# Varying a minibinder against a Paenibacillus gliding motility regulatory protein

A proline sits near the start of a helix in the target, a gliding motility regulatory protein from Paenibacillus. Leucines and a glutamine follow it along the helix, and a neighboring loop carries another proline. Facing this site is a helical minibinder of 88 residues.

Target sequence: MKKIVIIDDSAPFTLLIKQLLETEDVIVESYEDAGDFLKIPSRITGYDLIILDIHLPDVDGLHVLENLKNKPATKDIPVLLLSGDSRSEMVIRGMRMGAIDFMTKPIDPAQLIERVLDHLDRGIDQS

Starting binder: MSKEELIERLRKILYKIAEEDVKNGRDESYLKEYNGLTVEERVELASEEMKGISEEKLEILLKIAEAGFKEGYITFNNIAILVEKYGR

This is the structural model for those sequences.
Amino acid sequence: MKKIVIIDDSAPFTLLIKQLLETEDVIVESYEDAGDFLKIPSRITGYDLIILDIHLPDVDGLHVLENLKNKPATKDIPVLLLSGDSRSEMVIRGMRMGAIDFMTKPIDPAQLIERVLDHLDRGIDQS
Amino acid sequence: MSKEELIERLRKILYKIAEEDVKNGRDESYLKEYNGLTVEERVELASEEMKGISEEKLEILLKIAEAGFKEGYITFNNIAILVEKYGR
Repeated sequence: MKKIVIIDDSAPFTLLIKQLLETEDVIVESYEDAGDFLKIPSRITGYDLIILDIHLPDVDGLHVLENLKNKPATKDIPVLLLSGDSRSEMVIRGMRMGAIDFMTKPIDPAQLIERVLDHLDRGIDQS
Repeated sequence: MSKEELIERLRKILYKIAEEDVKNGRDESYLKEYNGLTVEERVELASEEMKGISEEKLEILLKIAEAGFKEGYITFNNIAILVEKYGR
């Protein structure tokens, strides 16, 4: 069973995504505060994908991405960025820092689910 | 809030969501049972399905629908998927 985490300050949005992905047998955890996520002493290693909002109220999301990519426990976890502006230099920088994808707000939840599932499962013919 | 009141509020917000879908060109590739239906027919079908959903889950649907509509990211199909999930 696949497990992901969403770092985004909109609780209704994360609840919607959680409910939709659970219909696809994906476990979803969420953090509204990047600081709480980053302070976890266990060095989170169980996630198959991280969804990260660049524009968090408390911290620059690119600093979160940098932190994740600098740690052995998390550097290999794929990161999908959410951005409020598709032309954002921050999106370009995030992709160069190792994010595997990005989506612009307002996020179409169905498209996010489809992208997440594609990143979690690449082939129908896999066993 | 009573189950009837929850469903009525959901009906109202679903009409608004479906109208925004048409306005923004997002009126295609709905769930199989909603394919080819008008806005009115979609809302009526979803409302009938909601009758089988617990009050607790209807409250969740309402919270999601109202916030998503206000923020501009929700589609009718997002809610319809949850209605199907919660109604079996």

All structures and binding effects described here are computed predictions, not experimental findings. Each candidate is made from the working design, meaning the best so far, and is judged against it.

## L82→Y

L82→Y is likely a setback for predicted binding. In the starting design, L82 on binder helix 4 rests against target Q19 and L20. The candidate has no reliable pose, so crowding by the larger ring is only a possible explanation. Leucine stays.

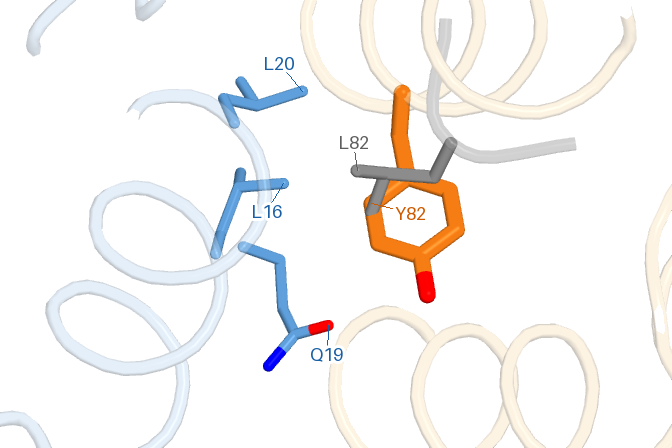
L82→Y, with the old side chain in gray, the new one in orange, and target L16, Q19 and L20 in blue. Dashes in these pictures mark polar contacts in a single prediction; a bond that most other predictions lack is treated as absent in the text.

## I60→V/T75→V

With I60→V/T75→V, the modelled association seems to hold. Beforehand, I60 on binder helix 3 touches target L15, while the binder's loop residue T75 has no consistent partner. Valine preserves the branching of both, but the new pose is uncertain, and neither replacement is kept.

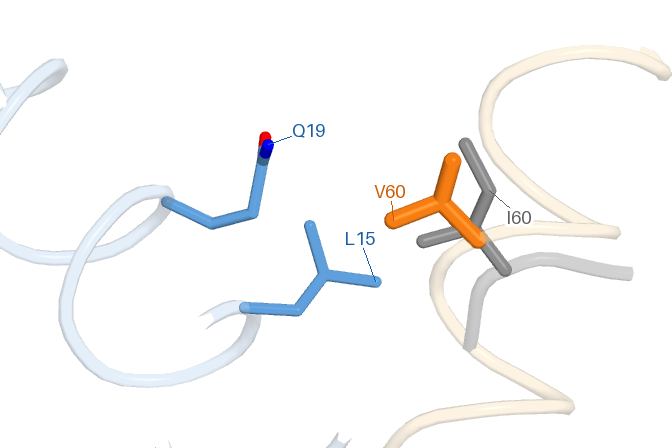
I60→V near target L15 and Q19.

## L82→K

When introduced into this binder, L82→K is predicted to impair binding. The complex cannot be placed with confidence. Since tyrosine also fares worse, the spot beside target Q19 and L20 may prefer a medium-sized, nonpolar side chain.

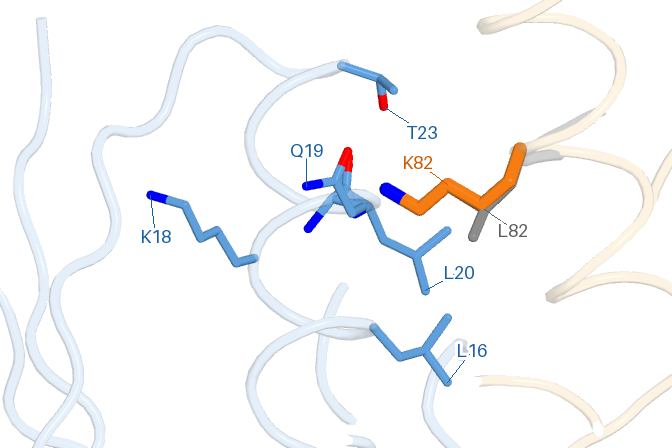
L82→K laid onto the earlier design's pose, near target L16, Q19, L20 and T23.

## I64→Q

I64→Q: a worse binder, by prediction. I64 on binder helix 3 lies against target L15 and L16. Glutamine's placement is unclear, but its polar amide is plausibly a poor partner for leucines, whose side chains offer no hydrogen bonds.

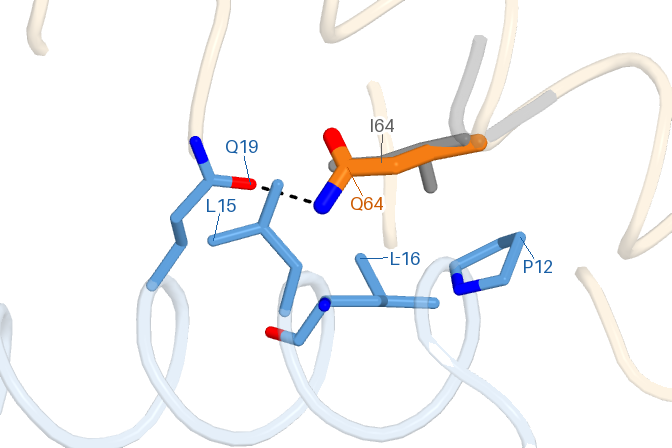
I64→Q near target P12, L15, L16 and Q19.

## Y86→N

Y86→N seems to leave predicted affinity intact. Y86 on binder helix 4 hydrogen-bonds to target Q19, and asparagine does too, suggesting that the ring is dispensable here. With nothing gained, tyrosine stays.

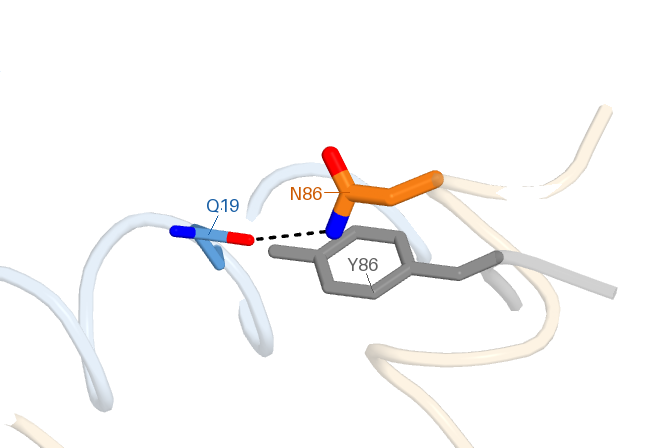
Y86→N beside target Q19.

## I64→H

I64→H is likely a step backward in computed binding, and it yields no dependable pose. Like glutamine, histidine brings polar atoms to a position facing target L15 and L16, which supports the inference that this patch prefers hydrocarbon.

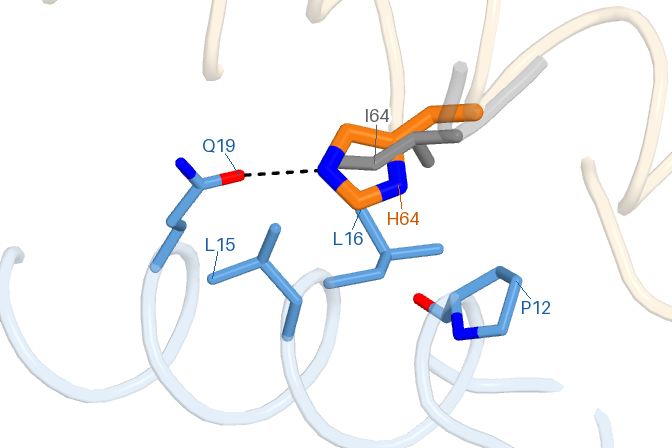
I64→H near target P12, L15, L16 and Q19.

## Y73→L/K85→Y

With Y73→L/K85→Y, the predicted association seems to deteriorate. In the working design, loop residue Y73 hydrogen-bonds to the backbone of target F13 and touches F13, L16 and P109. K85 on binder helix 4 meets target T23. The candidate's contacts are uncertain, and the loss cannot be assigned to either replacement. Both are dropped.

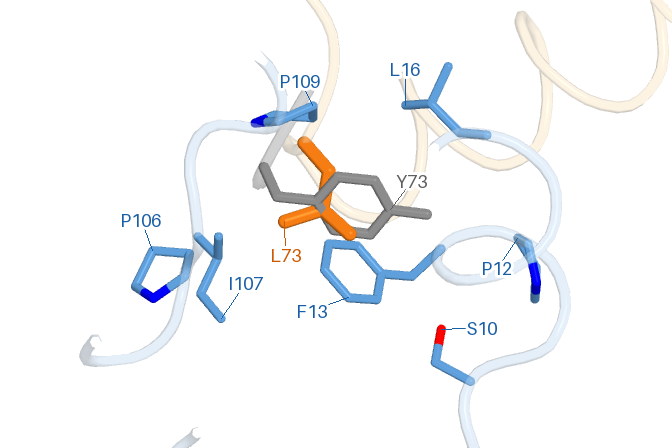
Y73→L near target F13, L16 and P109.

## Y73→F

Introduced alone, Y73→F improves predicted binding. Removing the hydroxyl ends the hydrogen bond to the target backbone, but the ring keeps target F13 and L16 and trades P109 for P12. Elsewhere, binder E71 gains contact with target P12 and a hydrogen bond to S10, binder K85 bonds to target T23, and binder I74 draws away from target L16.

The ring may settle more easily without its hydroxyl, letting its neighbors adjust. This candidate becomes the working design.

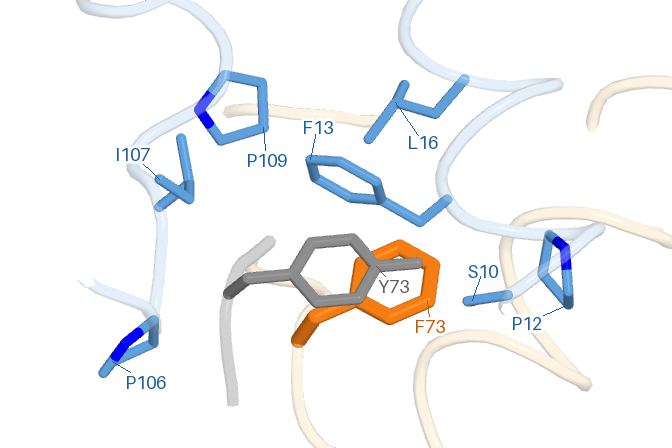
Y73→F near target S10, P12, F13, L16 and P109.

## I74→N

I74→N: no appreciable change in modelled binding. This binder loop position only grazes target L16 with either side chain, which may be why a polar group is tolerated. Isoleucine stays.

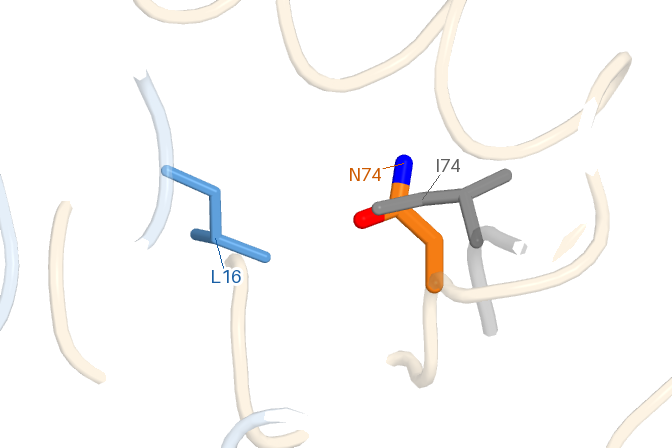
I74→N beside target L16.

## I74→A

I74→A seems to diminish predicted affinity sharply, leaving no trustworthy pose. Isoleucine's faint contact with target L16 does not explain so large a loss. Given that asparagine is tolerated, the binder loop may need more bulk than alanine provides to hold its shape.

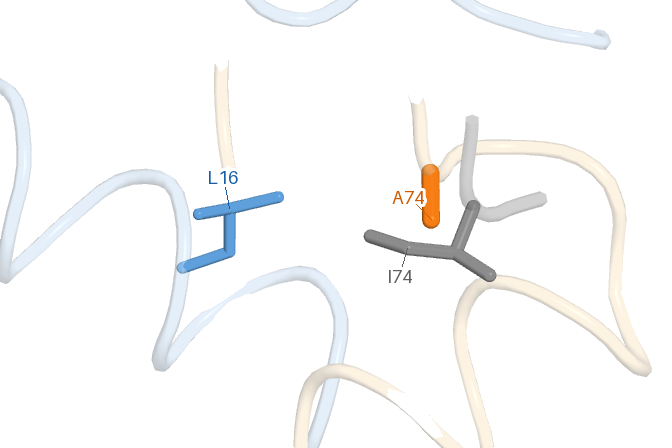
I74→A beside target L16.

## K63→F/F73→M

K63→F/F73→M is likely a large improvement in predicted binding. On binder helix 3, K63 touches only target L15, whereas phenylalanine covers A11, P12 and L15. In the binder loop, position 73 leaves target P12, F13 and L16 to lie against K105.

Other binder residues also engage that part of the target: T75 meets P106, I81 meets P109, and N78 exchanges its contact with P109 for a hydrogen bond to the I107 backbone. Binder K85 loses its hold on target T23. Broader nonpolar coverage of the helix and a closer fit to the loop could both contribute, and neither replacement can take sole credit. Both are carried forward.

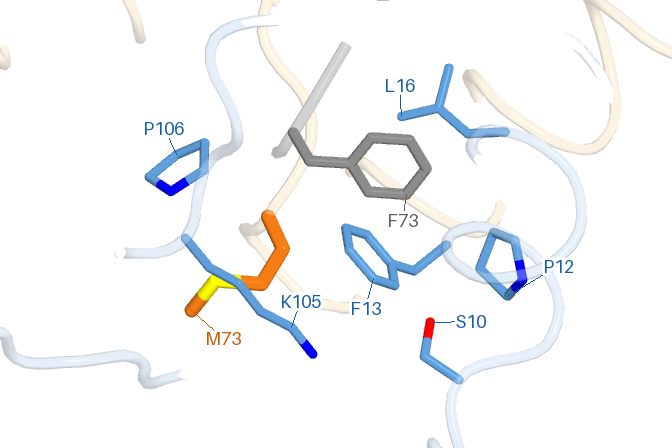
F73→M near target P12, F13, L16 and K105.

## I81→F

With I81→F, the computed association seems to improve. I81 on binder helix 4 touches target L20 and P109. Phenylalanine keeps these partners and reaches A110 and I113, probably filling the nonpolar space between the target's helices more completely. It joins the working design.

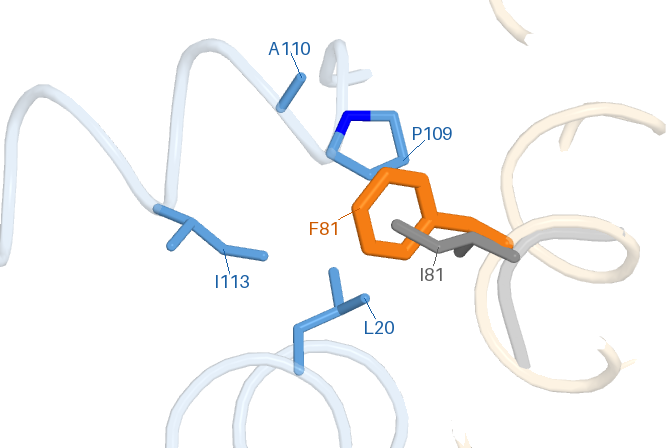
I81→F among target L20, P109, A110 and I113.

## F81→Y

In this binder, F81→Y has essentially no effect on predicted binding. Both rings contact target L20, P109, A110 and I113, so the hydroxyl appears to fit without adding anything. Phenylalanine stays.

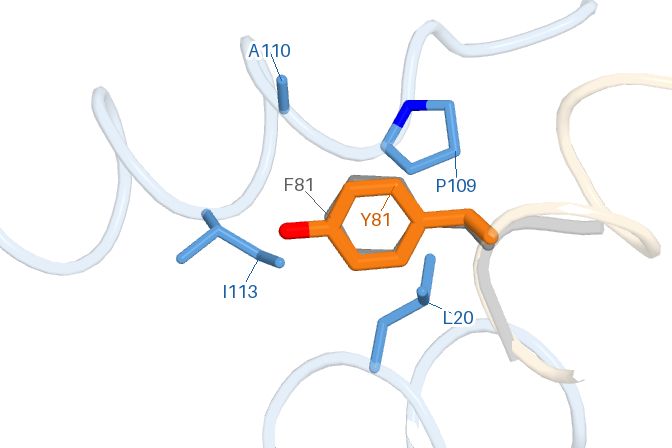
F81→Y among target L20, P109, A110 and I113.

## M73→D

M73→D: about the same binding, as modelled. Methionine's packing against target K105 gives way to a salt bridge, and binder I74 regains contact with target L16. The cost of stripping water from the charges may offset their attraction. Methionine is retained.

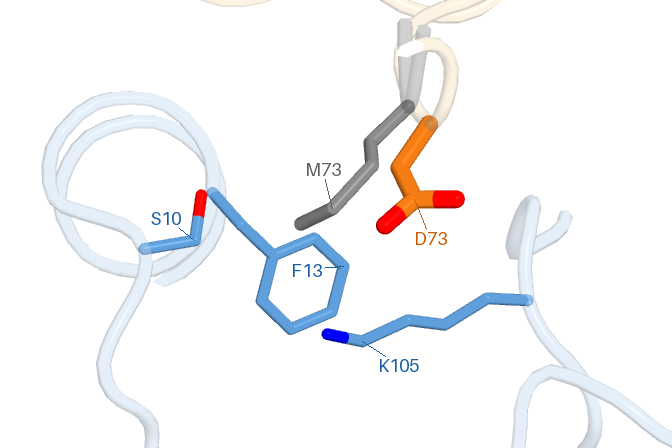
M73→D near target S10, F13 and K105.

## Y30→R/E71→H

Y30→R/E71→H seems to weaken predicted affinity greatly. The binder's loop residue Y30 only brushes target D108, while arginine lies against it and forms a salt bridge. Binder I74 also gains contact with target L16. On binder helix 3, however, E71's hydrogen bond to target S10 and its packing against P12 shrink to glancing contacts with histidine. That loss may outweigh the new charge pair, although the replacements are not tested separately. Neither is kept.

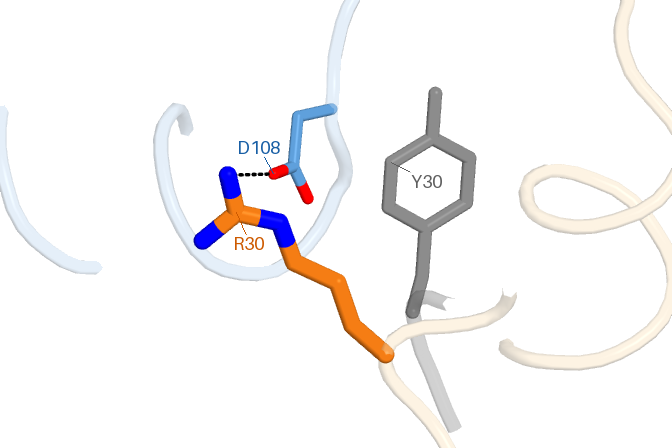
Y30→R beside target D108.

## Y30→W

Y30→W is likely a wash for predicted binding. Tyrosine scarcely reaches target D108, and tryptophan finds no lasting partner, so there seems little to lose or gain. Tyrosine stays.

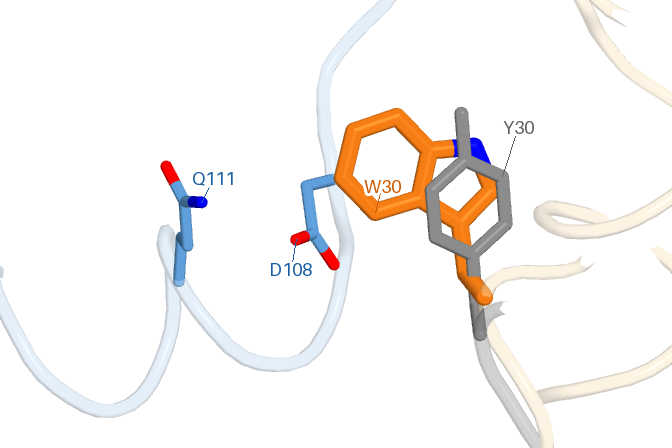
Y30→W near target D108 and Q111.

## A67→D

With A67→D, the modelled association seems to hold steady. On binder helix 3, both side chains sit against target P12, perhaps with room for aspartate's charge to face water. Alanine is retained.

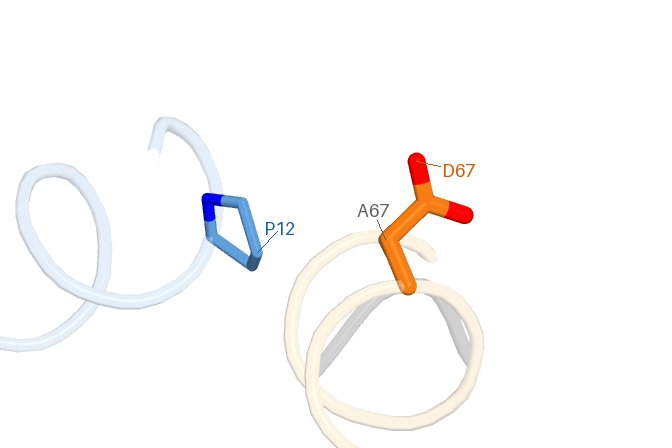
A67→D beside target P12.

## The resulting design: K63→F/Y73→M/I81→F

The best design overall carries K63→F/Y73→M/I81→F and is predicted to bind far better than the start, with a confidently modelled interface.

Final binder: MSKEELIERLRKILYKIAEEDVKNGRDESYLKEYNGLTVEERVELASEEMKGISEEKLEILLFIAEAGFKEGMITFNNIAFLVEKYGR

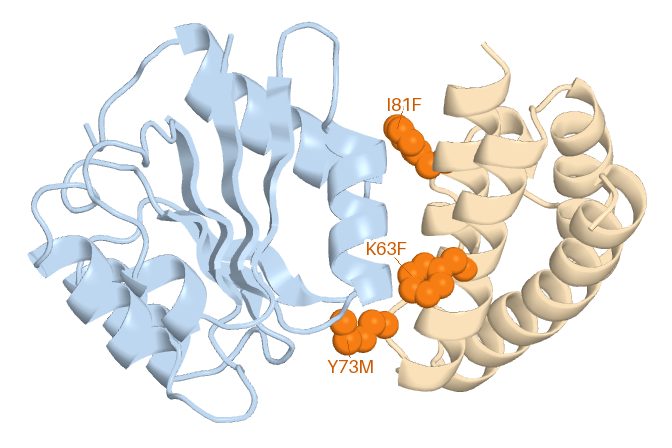
The final complex, with the target in pale blue, the binder in pale orange, and side chains that differ from the start as orange spheres.

## What this target wants from a binder

The predictions favor nonpolar coverage of the target helix from A11 to L20, supplied by binder I60, F63, I64 and L82, although F63 is tested only alongside M73. They also favor an aromatic ring at binder position 81, either phenylalanine or tyrosine, spanning target L20, P109, A110 and I113.

Hydrogen bonds border this core: binder E71 to target S10, binder N78 to the target I107 backbone, binder K85 to the target backbone at Q19 and L20, and binder Y86 to target Q19. Several binder positions allow some freedom. Position 86 accepts asparagine, 67 accepts aspartate, and 73 can meet target K105 with either methionine or aspartate.

On the binder, the predictions disfavor glutamine or histidine at 64, tyrosine or lysine at 82, and especially alanine at 74. The pairs Y73→L/K85→Y and Y30→R/E71→H also fare poorly. Neither candidate that adds a salt bridge comes out ahead, so the predictions favor extending the nonpolar fit while preserving the hydrogen bonds around it.